# Side-chain replacements in a minibinder against a DUF2190 domain-containing protein

The target, a DUF2190 domain-containing protein: MSQKIVVLALTVTASGAVAGHRFVGFDGAQVAASGGDAMGVAGHDAVDGQDLALDVMGTSVVETAGAVAVGDEVVSDASGMAITNPGVGGEIVLARALDSAAGAGEFIEVLLVR

The starting minibinder, 71 residues long: MEVLEFDWRRLPEGLLEAHLLVEDPDAFPGSGYKGPVSVIVDEDMASSERELRDLAARIVEEFFERMRNRG

Here is the predicted structure of the unmutated complex.
């Protein structure tokens, strides 16, 4: 597991199930739309209604849904996983990658840019 | 924003963890925030509990201000 440097974490109430290391929106739900906005990254798994710690400032660790290169603009996929910004327009950049990933299912440190 | 509670502890490697209970009814566009927050800073950034509380509160306020000003 990559290391992270969390400067600010907020506790929110999870809206629906949230897997750790996924992007979470301002409503407390795991991001469900590709390129969607997020408040931060879940520090742990949570079920609906559970207190959930979100990393919102500093660096965090996010699960990838595909290959990522160091320095890439990172956006969310439809499951709250990190992907490189495809550049097709309308995506909200959430972070910059500090590690690379060869494909999905890896965990990378990202610098949160919100 | 209001800080309703404050506590802190020392972490390894010269870090301080400030734990605040904060409330800001305007923290985000169209919504507020009330809950515990955690701020981690280097011990060299604060020389007293009061300085740590003020620094941590400022970091949280600046985060909320950025979020409030987003479209």
């Amino acid at each position: 597991m990559s290391q992270k440097i969390v400067v600010l974490a907020l506790t929110v109430t999870a809206s629906g199930a949230v897997a750790g290391h996924r992007f979470v929106g301002f409503d407390g739900a795991q991001v469900a739309a590709s390129g969607g906005d997020a408040m931060g990254v879940a520090g742990h798994d949570a079920v609906d209604g559970q207190d959930l710690a979100l990393d919102v400032m500093g660096t965090s660790v996010v699960e990838t849904a595909g290959a990522v290169a160091v320095g890439d603009e990172v956006v969310s996929d439809a499951s709250g996983m990190a992907i490189t910004n495809p550049g097709v327009g309308g995506e909200i950049v959430l972070a910059r990658a500090l590690d690379s990933a060869a494909g999905a299912g890896e965990f990378i440190e990202v610098l949160l840019v919100r | 924003m209001e800080v309703l509670e404050f506590d802190w502890r020392r972490l390894p490697e010269g870090l301080l963890e400030a734990h605040l209970l904060v409330e800001d009814p305007d923290a985000f566009p169209g919504s507020g925030y009330k809950g515990p927050v955690s701020v981690i800073v280097d011990e060299d950034m604060a020389s007293s509990e009061r300085e740590l509380r003020d620094l941590a509160a400022r970091i949280v306020e600046e985060f909320f201000e950025r979020m409030r000003n987003r479209g």

The site on the target comprises a largely nonpolar strand from Val6 to Thr11, the strand residues Met39, Val56 and Met57, and the loop residues Phe26, Asp37, Ile92 and Arg114. The binder meets it with its third strand, its first helix and nearby loops. Nothing here is measured: structures and outcomes alike are computed predictions.

Every replacement is in the binder. Each candidate is made from and compared with the working design, the best sequence so far.

1. Binder helix residue Phe63 rests against target Leu8, Leu10, Val56 and Met57, while loop residue Arg70 touches target Phe26 and forms a salt bridge with Asp37. Are F63A and R70H likely to make the binder stickier toward the target? Prediction: No, likely less sticky. The candidate has no reliable placement. Losing nonpolar bulk, the salt bridge or both could be responsible.

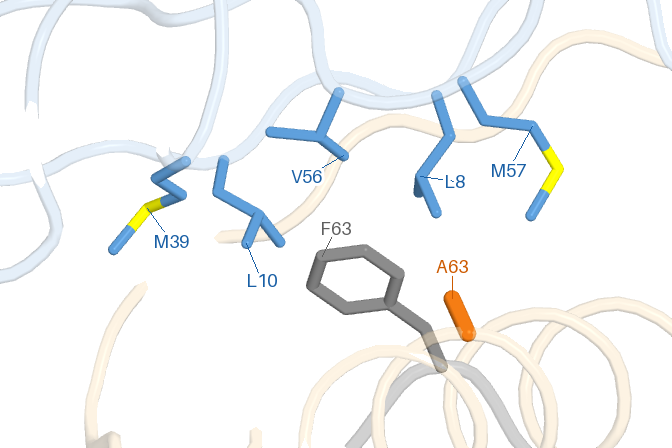
F63A beside target Leu8, Leu10, Val56 and Met57, with the old side chain gray, the new one orange and target residues blue. The close-ups each come from a single predicted structure, whose polar contacts are dashed; the discussion ignores those that don't recur across predictions.

2. Binder strand residue Val37 lies against target Leu10. Statement: V37A would impair recognition of the target. True? Prediction: Not true; recognition is expected to improve, and V37A enters the working design. Ala37 only grazes target Leu8, Ala9 and Leu10, and binder Pro36 loses its hydrogen bonds to target Thr11. These contacts do not explain the gain.

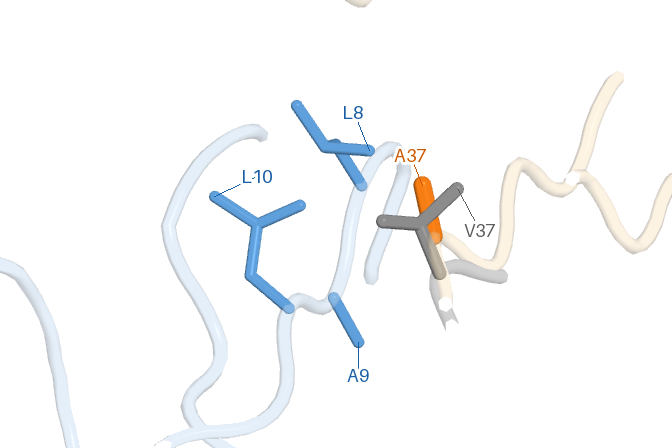
V37A beside target Leu8, Ala9 and Leu10.

3. On the binder helix, Phe63 covers the target's nonpolar patch of Leu8, Leu10, Val56 and Met57, and Arg66 touches target Arg114. How do F63V and R66E alter the interaction? Prediction: They leave it about the same, and neither is kept. Val63 reaches only Leu8 of the patch, while Glu66 forms a salt bridge with target Arg114. Better charge pairing may offset poorer packing.

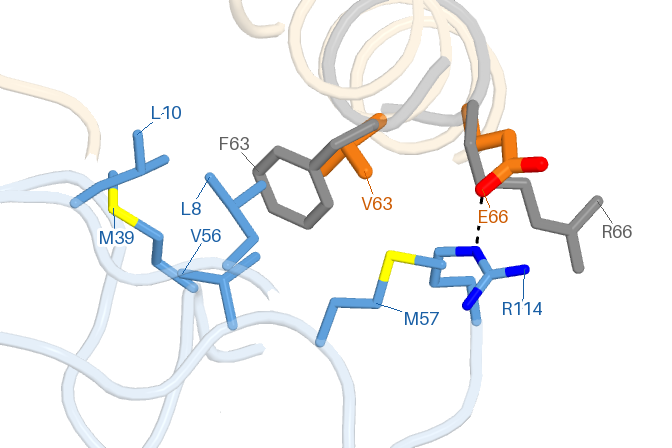
F63V and R66E with target Leu8, Leu10, Val56, Met57 and Arg114.

4. Binder strand residue Tyr33 leans on target Leu10 and hydrogen-bonds to the backbone of Thr11. Is Y33V likely to make the binder stickier? Prediction: No, likely far less sticky. Val33 makes no consistent contact with the target, probably because it has neither the reach of tyrosine's ring nor its hydroxyl.

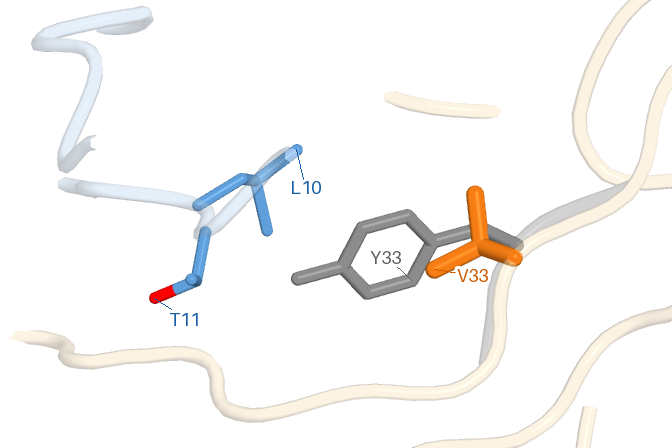
Y33V beside target Leu10 and Thr11.

5. Binder Tyr33 engages target Leu10 and Thr11, and binder Phe63 sits on the nonpolar patch. Statement: Y33N with F63Y would impair recognition. True? Prediction: True, recognition would be severely impaired. No dependable complex emerges. Asparagine may be too short, and the added hydroxyl may suit the patch poorly, but the two effects cannot be separated.

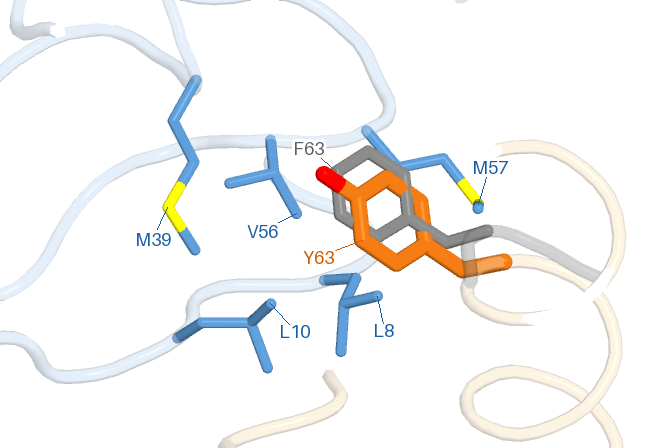
F63Y among target Leu8, Leu10, Val56 and Met57.

6. Binder helix residue Val60 just brushes target Leu8. How does V60F alter the interaction? Prediction: The interaction is greatly diminished. The binder's position becomes uncertain, leaving no contacts to interpret. One possibility is that the ring is too bulky here and disturbs how the helix sits.

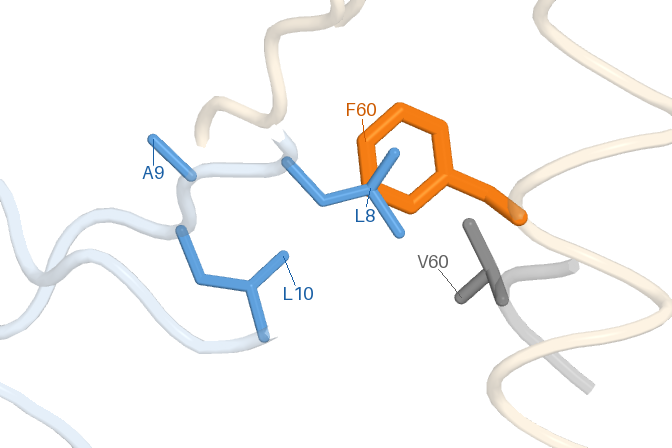
V60F near target Leu8, Ala9 and Leu10.

7. On the binder strand, Pro36 touches target Thr11, and Ser38 shares a backbone hydrogen bond with target Ala9. Are P36Y and S38V likely to make the binder stickier? Prediction: Yes, likely stickier, and both join the working design. The backbone of Tyr36 hydrogen-bonds with target Thr11, while Val38 keeps the bond to Ala9. Unlike proline, tyrosine has a backbone NH to donate, and valine favors strands, so either could improve pairing with the target strand.

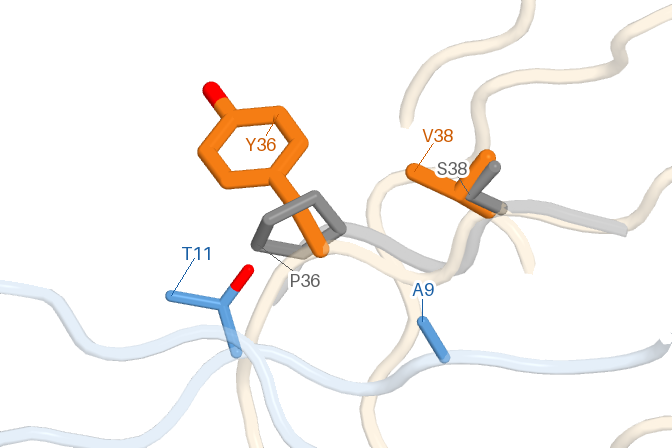
P36Y and S38V opposite target Ala9 and Thr11.

8. Binder Phe63 still spans target Leu8, Leu10, Val56 and Met57. Statement: F63I would impair recognition. True? Prediction: True, and by a wide margin. The candidate cannot be placed with confidence. Isoleucine is also nonpolar, which suggests that the ring's size or flat shape matters too.

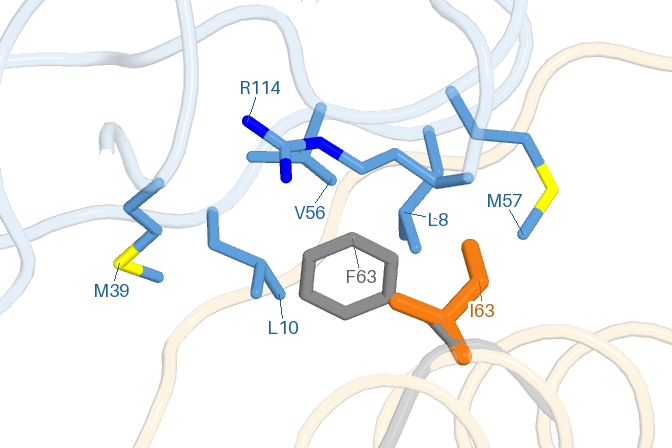
F63I, overlaid on the working design's pose, with target Leu8, Leu10, Val56 and Met57.

9. Binder Ile59 contacts target Leu8 and Met57, one helical turn from where Phe63 meets the same patch. How do I59V and F63I alter the interaction? Prediction: The interaction is sharply diminished. No trustworthy arrangement is found. F63I alone has a similar effect, so little can be inferred about I59V.

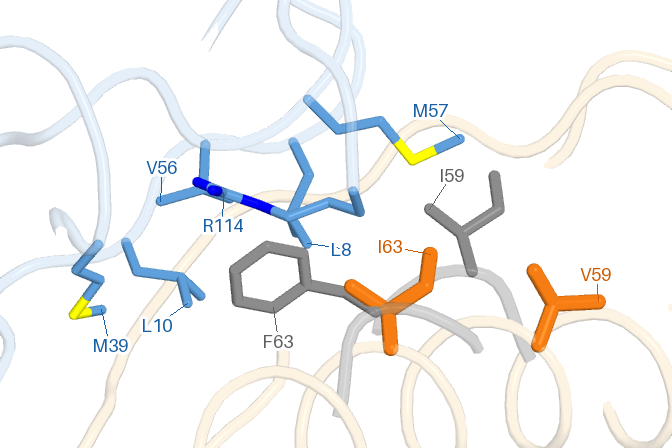
I59V and F63I with target Leu8, Leu10, Val56 and Met57.

10. Binder Tyr33 lies over target Leu10 and Thr11, and binder Ile59 against target Leu8 and Met57. Are Y33Q and I59L likely to make the binder stickier? Prediction: No, likely much less sticky. The modelled complex is too uncertain to read. Loss of the tyrosine is a plausible cause, given Y33V, although leucine's different branching may contribute.

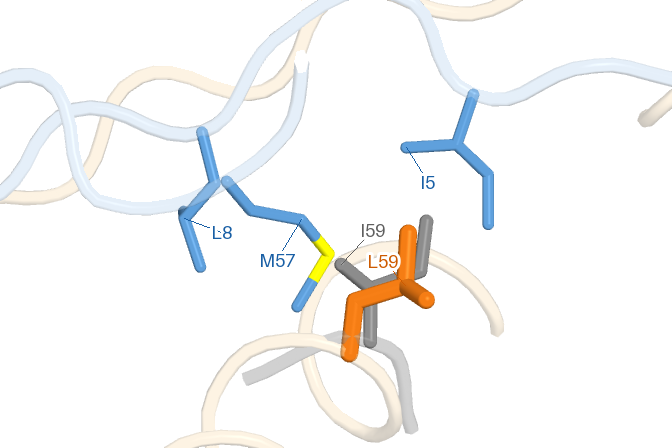
I59L near target Ile5, Leu8 and Met57.

11. The ring of binder Phe63 lies across the nonpolar patch. Statement: F63A alone would impair recognition. True? Prediction: True, recognition would suffer greatly. Ala63 scarcely reaches target Leu8 and Met57, and binder Met67 trades its contact with target Arg114 for one with Val56. A methyl group probably leaves too much of the patch uncovered.

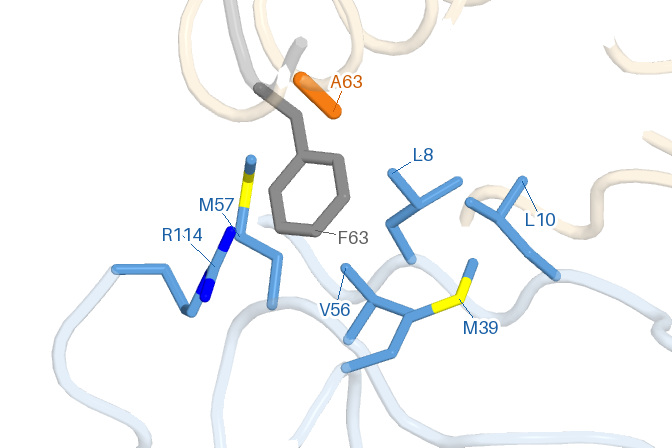
F63A with target Leu8, Leu10, Val56, Met57 and Arg114.

12. Binder helix residue Arg66 lies against target Arg114 and hydrogen-bonds to its backbone. How does R66M alter the interaction? Prediction: The interaction is greatly enhanced, and R66M is carried forward. Met66 keeps the packing without the hydrogen bond. The likely benefit is removing a positive charge beside another while retaining a long side chain, which also fits the apparent compensation by Glu66 in candidate 3.

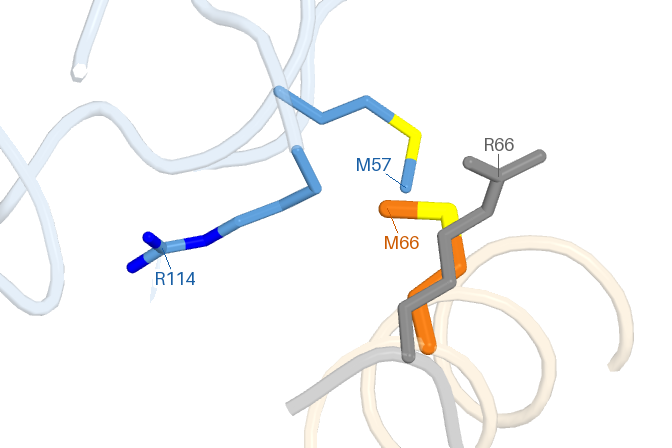
R66M beside target Met57 and Arg114.

13. Binder Phe63 occupies the patch, while binder Arg70 pairs with target Asp37 close to the like-charged Arg114. Are F63Y and R70N likely to make the binder stickier? Prediction: No, likely less sticky. Tyr63 touches the same residues as phenylalanine, but Asn70 loses the salt bridge and only skims target Arg114. Binder Ile59 also loses contact with target Leu8. The cost could come from the missing charge pair, a hydroxyl in nonpolar surroundings, or both.

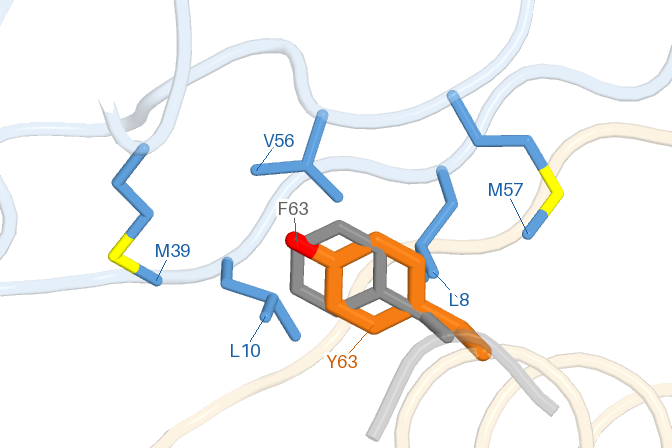
F63Y against target Leu8, Leu10, Val56 and Met57.

14. Binder strand residue Val41 makes only glancing contact with target Ile5 and Val6. Statement: V41I would impair recognition. True? Prediction: Not true; recognition is expected to stay about steady, and the working design keeps valine. Ile41 has no persistent target contact, so this side chain probably contributes little to the interface.

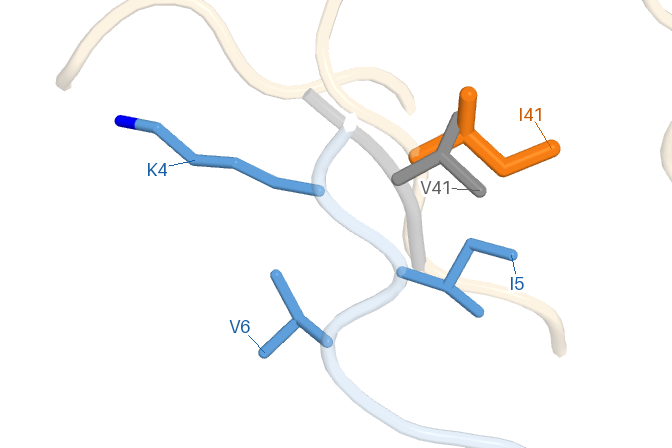
V41I near target Lys4, Ile5 and Val6.

15. Binder strand residues Val38 and Ile40 pair through backbone hydrogen bonds with target Ala9 and Val7, respectively. How do V38Y and I40W alter the interaction? Prediction: The interaction is enhanced, and both are kept. The backbone bonds persist, and Trp40 adds packing against target Val6, Leu8 and Ala9, although binder Ile59 loses its contact with Leu8. The broad indole ring is a plausible source of the gain, but neither replacement is tested alone.

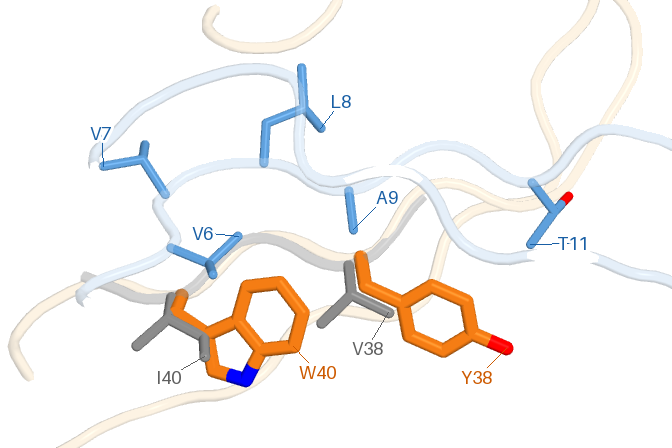
V38Y and I40W along target Val6, Val7, Leu8, Ala9 and Thr11.

16. Binder Phe63 contacts target Leu8, Leu10, Val56 and Met57. Is F63Q likely to make the binder stickier? Prediction: No, likely less sticky. Gln63 retains all these partners except Leu10, which binder Phe64 now touches. Glutamine has the length to reach the patch, but its polar amide probably suits it less well than a phenyl ring.

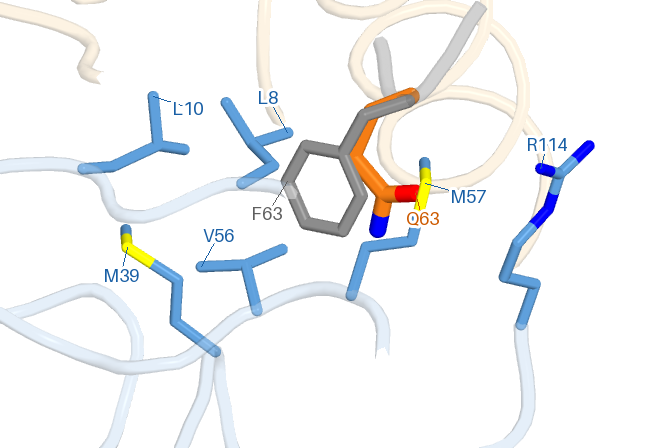
F63Q among target Leu8, Leu10, Val56 and Met57.

The best design overall is candidate 15, which differs from the start by P36Y, V37A, S38Y, I40W and R66M. It is predicted to bind far better than the start, and its interface is modelled with confidence.

Its sequence: MEVLEFDWRRLPEGLLEAHLLVEDPDAFPGSGYKGYAYVWVDEDMASSERELRDLAARIVEEFFEMMRNRG

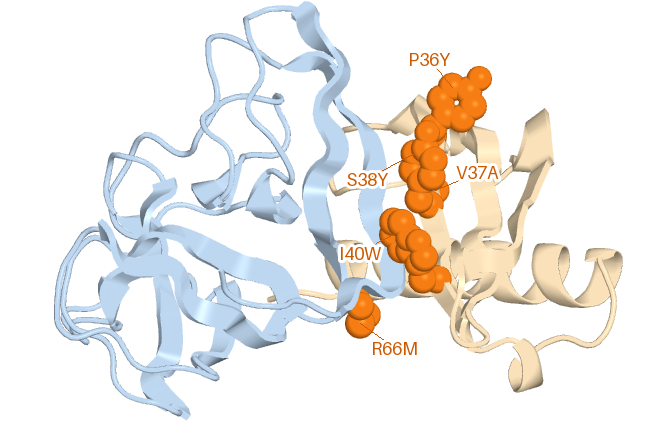
The whole final complex, with the target pale blue, the binder pale orange and side chains that differ from the start as orange spheres.

The predictions favor a binder strand whose backbone pairs with target Val7, Ala9 and Thr11, here through Trp40, Tyr38 and Tyr36, with the tryptophan also covering nonpolar surface and alanine preferred to valine at binder position 37. Two aromatic binder residues appear to anchor the interface: Tyr33 on target Leu10 and Thr11, and Phe63 on target Leu8, Leu10, Val56 and Met57. Beside target Arg114, the predictions favor a long, uncharged side chain such as methionine at binder position 66. The best design also retains the salt bridge from Arg70 to target Asp37 and the packing of Phe28 and Met67 against target Phe26, though none is tested in isolation. The predictions argue against smaller, nonaromatic side chains at binder positions 33 and 63, a bulky ring at 60, and a positive charge at 66.